# Substitutions in an antibody against a Brevibacillus DUF3310 protein

The target, a DUF3310 domain-containing protein from Brevibacillus: MKDEEIEQLRQATQDLEAKLDSFANGILERDQEINRLNEEIGRWQARLEDAVGRLAQYEAEKRSGSVDSIECIDAIFAATTGLTGGQAYSTGAAIEYLWRWSRKGGVEDLRKARWYIDRLIAELEVEAG

The starting antibody Fv: VH: QVQLQESGPGLVKPSETLSLTCTVSGFSVSNYYNHWVRQAPGKGLEWLGVIDYSGITYYNTPFTSRLTISVDTSKNQFSLKLSSVTAADTAVYYCARGRPNLLDHWGQGTLVTVSS VL: EIVLTQSPDFQSVTPKEKVTITCRASQSIGGYLHWYQQKPDQSPKLLIKHASKLESGIPSRFSGSGSGTDFTLTINSLEAEDAATYYCQQDLDFLWTFGQGTKLEIK

Modelled complex:
Amino acid sequence: MKDEEIEQLRQATQDLEAKLDSFANGILERDQEINRLNEEIGRWQARLEDAVGRLAQYEAEKRSGSVDSIECIDAIFAATTGLTGGQAYSTGAAIEYLWRWSRKGGVEDLRKARWYIDRLIAELEVEAG
Amino acid sequence: QVQLQESGPGLVKPSETLSLTCTVSGFSVSNYYNHWVRQAPGKGLEWLGVIDYSGITYYNTPFTSRLTISVDTSKNQFSLKLSSVTAADTAVYYCARGRPNLLDHWGQGTLVTVSS
Amino acid sequence: EIVLTQSPDFQSVTPKEKVTITCRASQSIGGYLHWYQQKPDQSPKLLIKHASKLESGIPSRFSGSGSGTDFTLTINSLEAEDAATYYCQQDLDFLWTFGQGTKLEIK
């Protein structure tokens, strides 16, 4: 009787210890994901600060009469207003590759821009038999 | 009606070149992205490569040294050649039409066995 | 590379029941996920495009949902002919990938 009760308690203790280990592992995994997300937030915050700085420079140039200067993100914003998420993504990617090709990827960037344009066309077309 | 049909030898010896042709109807090969995909027996789908409407090819990384995709617009066909085959290349080979990578029409597939 | 992980790998199902298959992407792919059906000894067939849009000719018992990283294919009243392997595909950018597949069999 008492030996059986001691063994049942030992089993229950082992089961509880296994559950605690599983929870601890789950917490570790979520902590790792939180750290990854915090790093990503930091990268986006840096991009936002850069964009705000470029916007302020653009506004200052506009007040001085230098209205021909635009940044790639300005073109993307103007072109994607009113588009769905997927349409905006493909349009923005195509504009970015067209904006940079001569100074970065060359012809391959033009082919990438074309790929996104082809995707936009395909998404907008009704399926043809 | 859009249709794609693979053709070629069903048996290829090790170290030789696997050669397949996809004949299409209901669309022009020069107006779409045309893909090759294969499936080893009991396995999942594996993308091999694509030829775009300007004739430029892109190959999946493991196949860049062995794979050639070409097009014959006069016959409305595109083709695959895979060199230096081994038993690991035994698979059902599919051609498919892409928009550009959404594969909306597929051929029926052809089994190619690599064996002595 | 964007990895697509399907769940379950295999499921034995009873006709007329509701079946749910999931696909999880290793990073956000927006709505750029497509589903294909491959019946035994047949080629794959496009089933659902852009997460939720049924391809022409596909029965309305099929539906898709999800955005970002978590996607679901649902068959609301399974028919015997739906015994097949189902693949998800992402094409967010030029480099695209398939999931490993989910095989459905009839009990």
């Amino acid at each position: 009787m008492k030996d059986e009760e001691i063994e049942q308690l030992r089993q229950a203790t082992q089961d509880l210890e296994a559950k605690l280990d599983s929870f601890a592992n789950g917490i570790l995994e979520r902590d790792q994901e939180i750290n990854r997300l915090n790093e990503e937030i930091g990268r986006w915050q840096a991009r936002l600060e850069d964009a705000v700085g470029r916007l302020a420079q653009y506004e200052a140039e506009k007040r001085s009469g230098s209205v021909d200067s635009i940044e790639c993100i300005d073109a993307i914003f103007a072109a994607t207003t009113g588009l769905t998420g997927g349409q905006a993504y493909s349009t923005g990617a195509a504009i970015e590759y067209l904006w940079r090709w001569s100074r970065k990827g060359g012809v391959e960037d033009l082919r990438k821009a074309r790929w996104y344009i082809d995707r936009l066309i395909a998404e907008l077309e009704v399926e043809a038999g | 009606q859009v249709q794609l049909q693979e053709s070629g030898p069903g048996l290829v010896k090790p170290s030789e070149t696997l050669s397949l042709t996809c004949t299409v109807s209901g669309f022009s090969v020069s107006n779409y992205y045309n893909h090759w995909v294969r499936q080893a027996p009991g396995k999942g789908l594996e993308w091999l490569g694509v030829i775009d409407y300007s004739g430029i090819t892109y190959y999946n990384t493991p196949f860049t040294s062995r794979l050639t995709i070409s097009v014959d617009t006069s016959k409305n066909q595109f083709s695959l050649k895979l060199s230096s085959v081994t038993a690991a290349d035994t698979a059902v080979y599919y051609c498919a039409r892409g928009r550009p990578n959404l594969l909306d029409h597929w051929g029926q597939g052809t089994l190619v066995t690599v064996s002595s | 590379e964007i990895v697509l992980t399907q769940s379950p790998d295999f499921q034995s199902v009873t006709p007329k029941e509701k079946v749910t298959i999931t696909c999880r992407a290793s990073q956000s792919i927006g709505g750029y996920l497509h589903w294909y059906q491959q019946k035994p000894d047949q080629s794959p067939k496009l089933l659902i495009k852009h997460a939720s849009k049924l391809e022409s000719g596909i029965p309305s018992r099929f539906s898709g949902s999800g955005s970002g990283t978590d996607f679901t294919l649902t068959i609301n009243s399974l028919e015997a002919e739906d015994a097949a392997t189902y693949y998800c595909q992402q094409d967010l950018d030029f480099l695209w990938t398939f999931g490993q597949g989910t095989k459905l069999e009839i009990k």

Every structure and outcome here is computed, and none has been checked by experiment. Numbering runs sequentially along each chain, and antibody residues are marked heavy or light.

The site is largely helical. Heavy Tyr33, Pro100 and Asn101 and light Phe94 gather around target Trp115. Heavy Asp52 forms a salt bridge with target Arg114, and light Asp91 forms another with target Arg119. Light Tyr32 spans target Gly86, Ser90 and Glu123. The starting Fv serves as the first working design.

## Heavy R99T and P100A

Does the heavy R99T and P100A variant bind more tightly than the working design? No, it is predicted to bind far less tightly.

In CDR-H3, heavy Arg99 hydrogen-bonds to the backbone of target Ala122, while heavy Pro100 rests against target Trp115, Asp118 and Arg119. The variant has no reliable placement. Threonine's shorter reach or the loss of proline's rigid ring could be responsible.

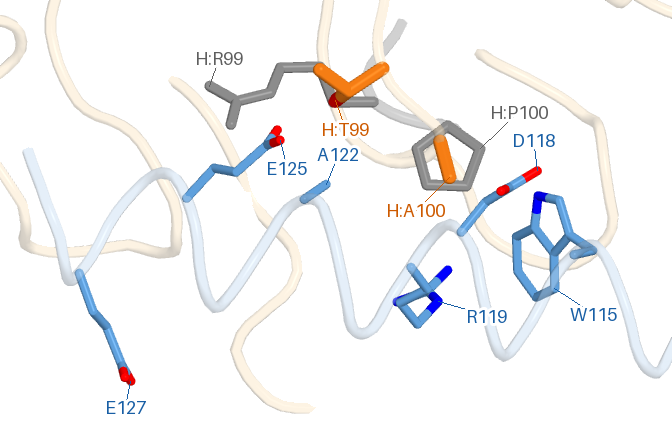
Heavy R99T and P100A near target Trp115, Asp118, Arg119 and Ala122, with old side chains gray, new ones orange and target residues blue. These views use one predicted model apiece and draw its polar contacts as dashes; the text follows the consensus of the predictions, so the two can differ.

## Heavy Y58K

Would you agree that the heavy Y58K variant is a better binder than the working design? The prediction disagrees: it binds far worse.

Heavy Tyr58, in CDR-H2, only grazes target Glu108 and Arg111, yet with lysine no dependable complex emerges. So little contact hardly explains the loss, though a positive charge near target Arg111 may be unwelcome.

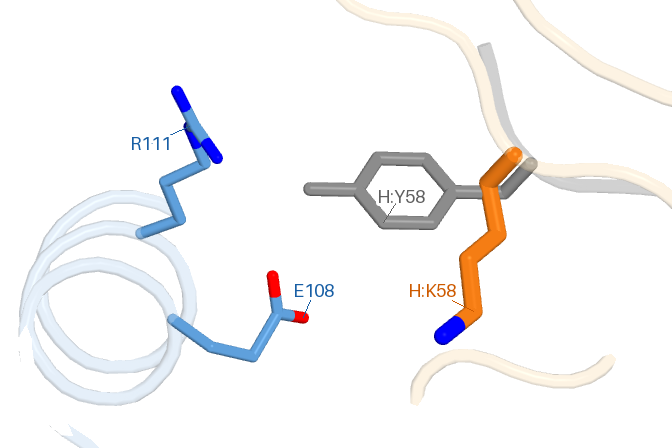
Heavy Y58K beside target Glu108 and Arg111.

## Heavy Y33K and R99E

How do heavy Y33K and R99E affect affinity? Predicted affinity falls sharply.

Heavy Tyr33, in CDR-H1, lies against target Trp115 and hydrogen-bonds to target Asp118. Lysine removes that aromatic surface, while glutamate at heavy 99 reverses a charge near the target's acidic helix end. Either could hurt, and the new contacts are uncertain.

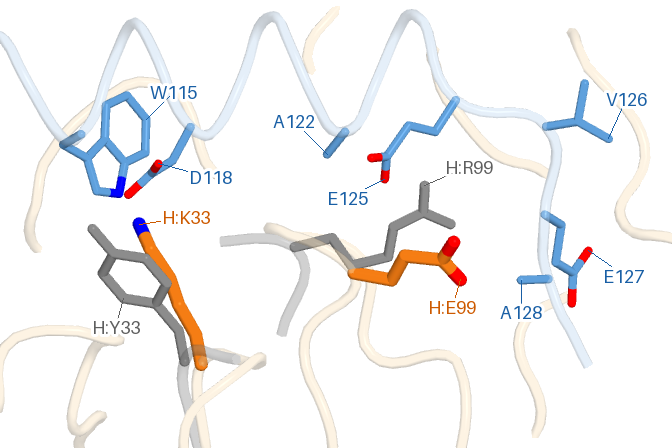
Heavy Y33K and R99E overlaid on the earlier pose, with target Trp115, Asp118, Ala122 and Glu125.

## Heavy P100S and light L92F

Does the variant with heavy P100S and light L92F hold the target more tightly? No, its modelled binding is much weaker.

Light Leu92, in CDR-L3, touches target Tyr89, and its backbone hydrogen-bonds to target Arg119. Phenylalanine may crowd this spot, and serine may fail to replace the packing of heavy Pro100 on target Trp115. The variant cannot be placed confidently, and neither substitution is tested alone.

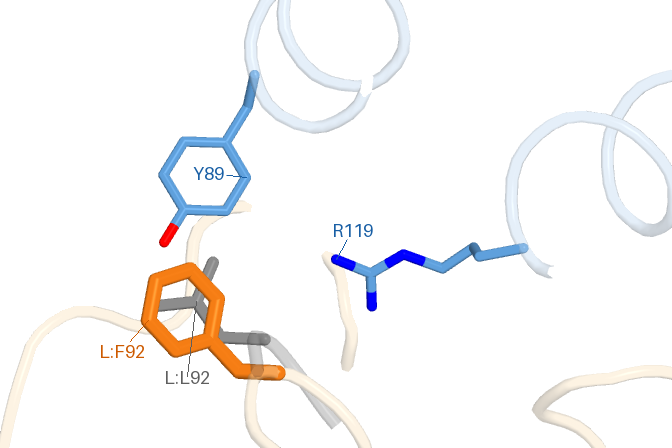
Light L92F overlaid on the earlier pose, with target Tyr89 and Arg119.

## Light Y32K

Would you agree that light Y32K makes a better binder? No, it is expected to bind far worse.

Light Tyr32, in CDR-L1, nestles against target Gly86, Arg119 and Glu123, hydrogen-bonding to the target's Ser90, Glu123 and Gly86 backbone. The lysine variant finds no convincing fit. Although lysine could pair with a glutamate, its flexible chain probably cannot replace the ring's broad surface.

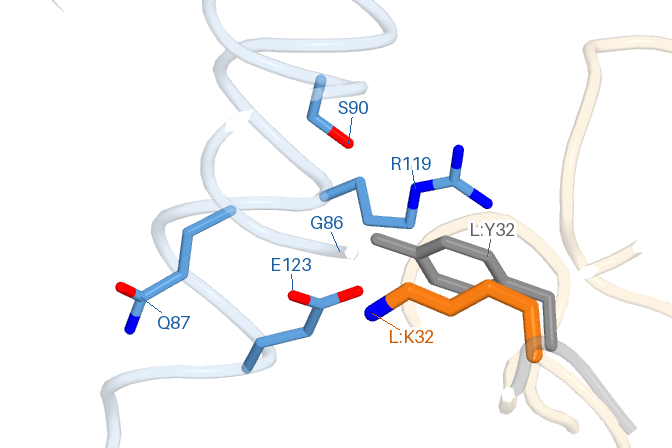
Light Y32K overlaid on the earlier pose, with target Gly86, Ser90, Arg119 and Glu123.

## Light G30F

What does light G30F do to affinity? Predicted affinity increases, and this variant becomes the working design.

Light Gly30, in CDR-L1, makes no lasting contact, whereas phenylalanine covers target Gly85, Gly86 and Tyr89. Glycines leave the helix backbone exposed, which plausibly suits a flat ring. Elsewhere, light Lys49 and His50 gain contact with target Val126, and heavy Arg99 loses its hydrogen bond to target Ala122.

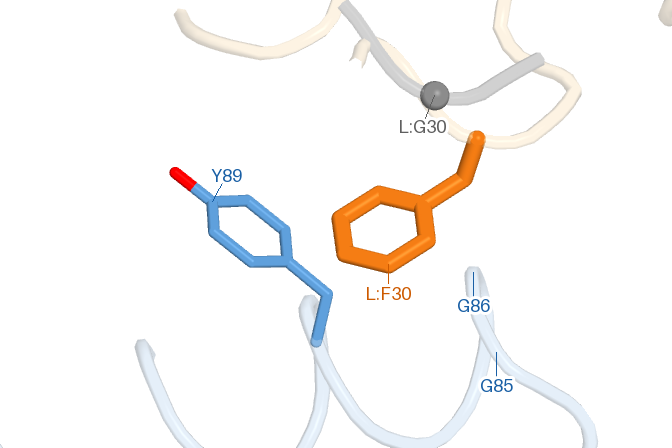
Light G30F beside target Gly85, Gly86 and Tyr89.

## Light D91S

Does the light D91S variant bind more tightly than the working design? No, far less tightly in the prediction.

Light Asp91, in CDR-L3, hydrogen-bonds through its backbone to target Arg119. Serine could keep that bond in principle, yet no trustworthy arrangement appears. The negative charge may matter, although the starting salt bridge is not seen in this working design.

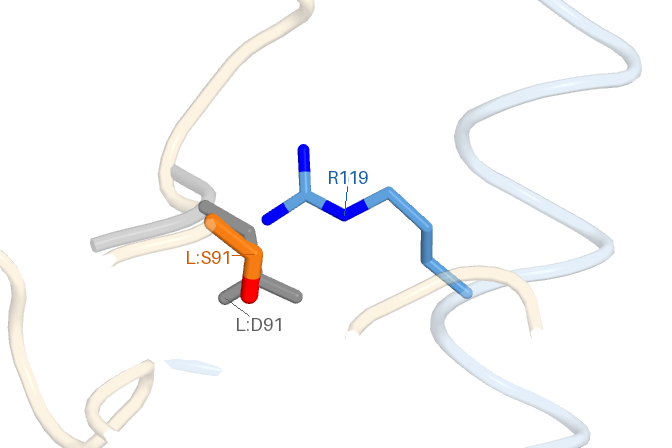
Light D91S beside target Arg119.

## Light H50M and F94S

Would you agree that light H50M with F94S makes a better binder? No, computed binding is worse.

Methionine at light 50, in CDR-L2, keeps histidine's contacts with target Glu123 and Val126. Light Phe94, in CDR-L3, leans on target Lys112 and Trp115, and serine holds neither. That lost packing is the likelier cause, though the substitutions are not separated.

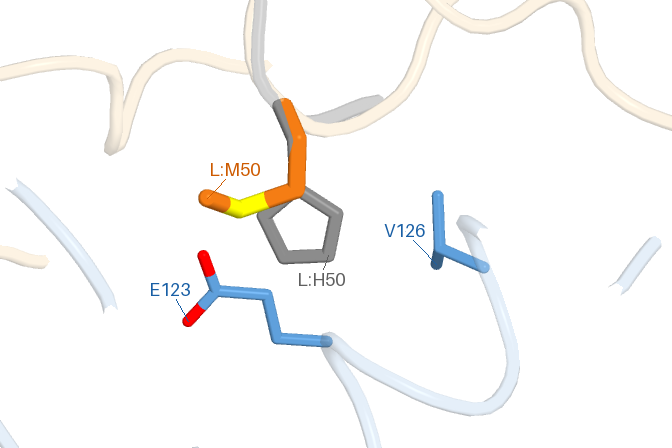
Light H50M near target Glu123 and Val126, with the old binder overlaid on the new pose.

## Heavy Y58V

How does heavy Y58V affect affinity? It has no discernible predicted effect, and the working design stays.

Tyrosine brushes target Glu108 and Arg111, and valine brushes only the latter. The ring seems dispensable, which suggests that heavy Y58K suffers from what lysine brings.

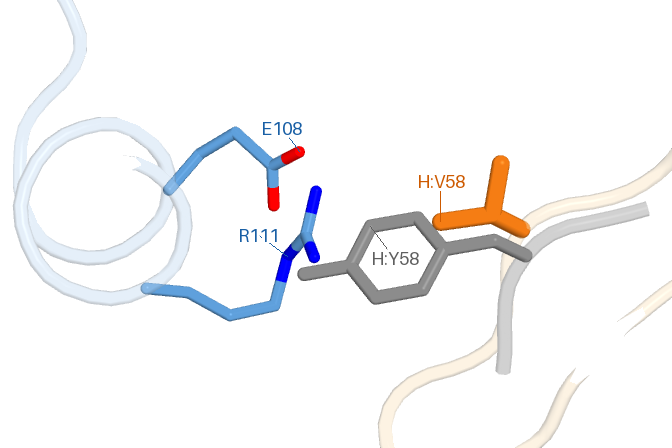
Heavy Y58V beside target Glu108 and Arg111.

## Heavy N101Y and light Y32F

Does the variant with heavy N101Y and light Y32F bind more tightly? No, it is predicted to bind much more weakly.

Heavy Asn101, in CDR-H3, sits against target Trp115, where tyrosine adds considerable bulk. Phenylalanine at light 32 lacks the hydroxyl for hydrogen bonds to target Gly86, Ser90 and Glu123. Either could contribute, and the variant's position is unresolved.

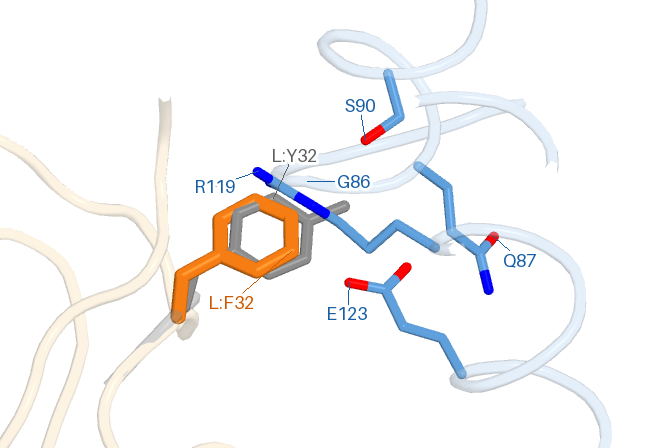
Light Y32F among target Gly86, Ser90, Arg119 and Glu123.

## Light D91Y

Would you agree that light D91Y makes a better binder? No, modelled binding is far worse.

No credible complex shows whether the backbone bond to target Arg119 survives. Small serine and large tyrosine both fare badly, suggesting a need for aspartate's charge or shape.

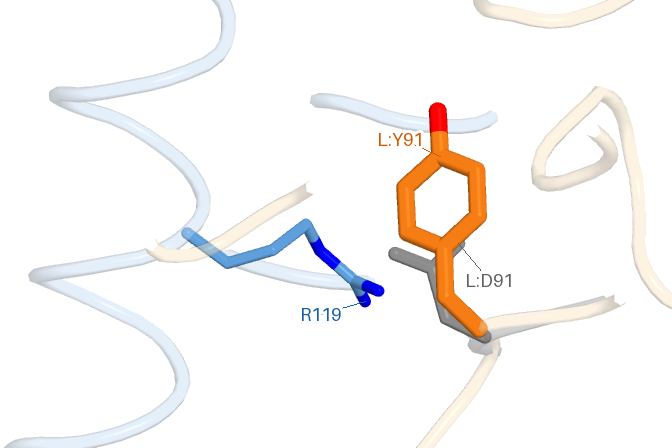
Light D91Y overlaid on the earlier pose, with target Arg119.

## Heavy N101Y

What does heavy N101Y alone do to affinity? Expected affinity drops steeply.

Asparagine fits against target Trp115, but the tyrosine variant has no well-defined placement, perhaps because the ring lacks room. This substitution could by itself account for the earlier paired loss, so that result says little about light Y32F.

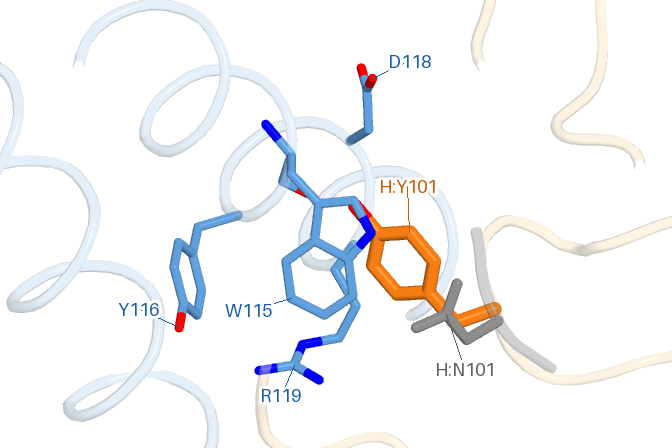
Heavy N101Y overlaid on the earlier pose, with target Trp115, Tyr116, Asp118 and Arg119.

## Heavy Y58R and light Y32K

Does the variant with heavy Y58R and light Y32K bind more tightly? No, computed binding is far weaker.

Light 32 again loses its ring beside target Gly86 and Arg119, and heavy 58 again turns positive near target Arg111. The new contacts cannot be trusted. Since light Y32K is already damaging alone, arginine's share is unknown.

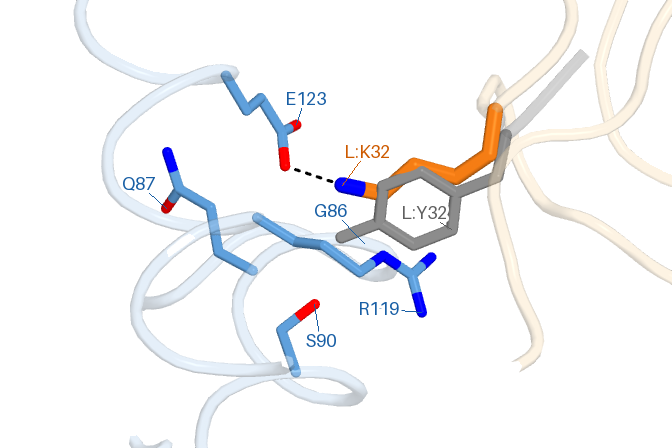
Light Y32K among target Gly86, Ser90, Arg119 and Glu123.

## Light Y32F and D93N

Would you agree that light Y32F with D93N makes a better binder? The prediction disagrees: it binds worse.

Light Phe32 still touches target Gly86 and Arg119 but loses tyrosine's hydrogen bonds and its packing against target Glu123. Light Asn93, in CDR-L3, keeps aspartate's hydrogen bonds to target Tyr89 and Tyr116 but no longer packs against the former. The missing hydroxyl is a plausible cause, though the lost charge may contribute.

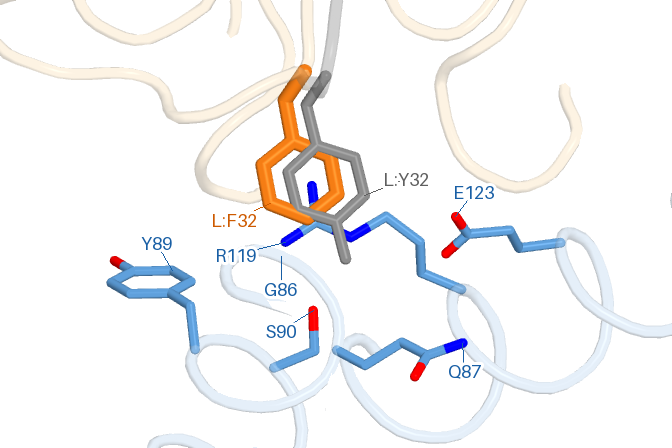
Light Y32F among target Gly86, Tyr89, Ser90, Arg119 and Glu123.

## Light F94M

How does light F94M affect affinity? Predicted affinity rises, and the substitution joins light G30F in the working design.

Phenylalanine contacts target Lys112 and Trp115, and methionine keeps the latter. Heavy Tyr58 also gains a hydrogen bond to target Glu108. A flexible hydrophobic chain may settle better against tryptophan while supplying the bulk that serine lacks.

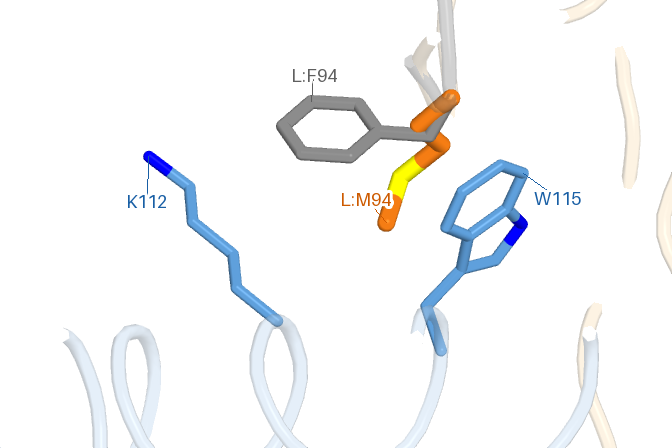
Light F94M beside target Lys112 and Trp115.

## Heavy I56F and light H50I

Does the variant with heavy I56F and light H50I bind more tightly? Yes, it is predicted to, and both substitutions are kept.

Heavy 56, in CDR-H2, still meets target Arg111, and light 50 still meets target Glu123 and Val126. Heavy Tyr58 loses its bond to target Glu108, so these contacts do not explain the gain. Phenylalanine may stack on arginine, and isoleucine may suit valine, but neither earns separate credit.

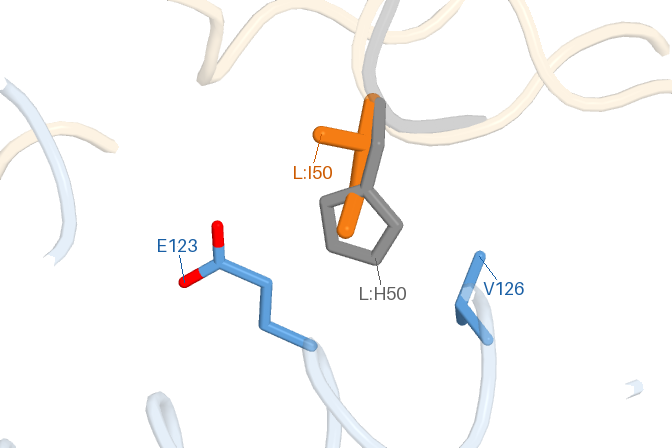
Light H50I near target Glu123 and Val126, with the old binder overlaid on the new pose.

## Heavy I56F with light G30F, H50I and F94M

The best design overall carries these four substitutions: VH: QVQLQESGPGLVKPSETLSLTCTVSGFSVSNYYNHWVRQAPGKGLEWLGVIDYSGFTYYNTPFTSRLTISVDTSKNQFSLKLSSVTAADTAVYYCARGRPNLLDHWGQGTLVTVSS VL: EIVLTQSPDFQSVTPKEKVTITCRASQSIFGYLHWYQQKPDQSPKLLIKIASKLESGIPSRFSGSGSGTDFTLTINSLEAEDAATYYCQQDLDMLWTFGQGTKLEIK

It is predicted to bind far better than the start, with moderate confidence in its modelled interface. Here heavy Arg99 forms a salt bridge with target Glu125, light Asp91 forms one with target Arg119, and light Met94 touches both target Lys112 and Trp115.

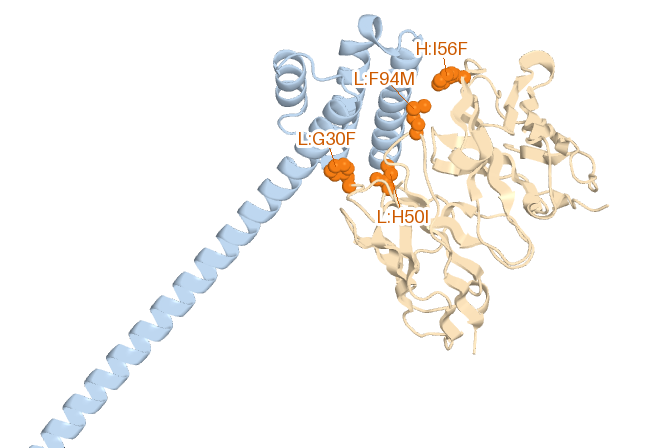
The whole final complex, with the target pale blue, the binder pale orange and side chains that differ from the start as orange spheres.

## What this target wants from a binder

The predictions favor close packing around target Trp115, supplied by heavy Tyr33 and Pro100, compact heavy Asn101 and hydrophobic light Met94. They favor aspartate at light 91 beside target Arg119, and tyrosine at light 32 for packing and hydrogen bonds. Heavy Asp52, Tyr53 and Ser54 give target Arg114 polar partners, though no variant tests them.

Toward the edges, the predictions favor an aromatic ring at light 30 over target Gly85, Gly86 and Tyr89, along with heavy Phe56 and light Ile50 as a pair. They argue against lysine at heavy 58 or light 32, a bulky ring at heavy 101, and serine or tyrosine at light 91. Replacing heavy Tyr33, Arg99 or Pro100, or shrinking light 94 to serine, also looks risky, although that evidence comes only from paired substitutions.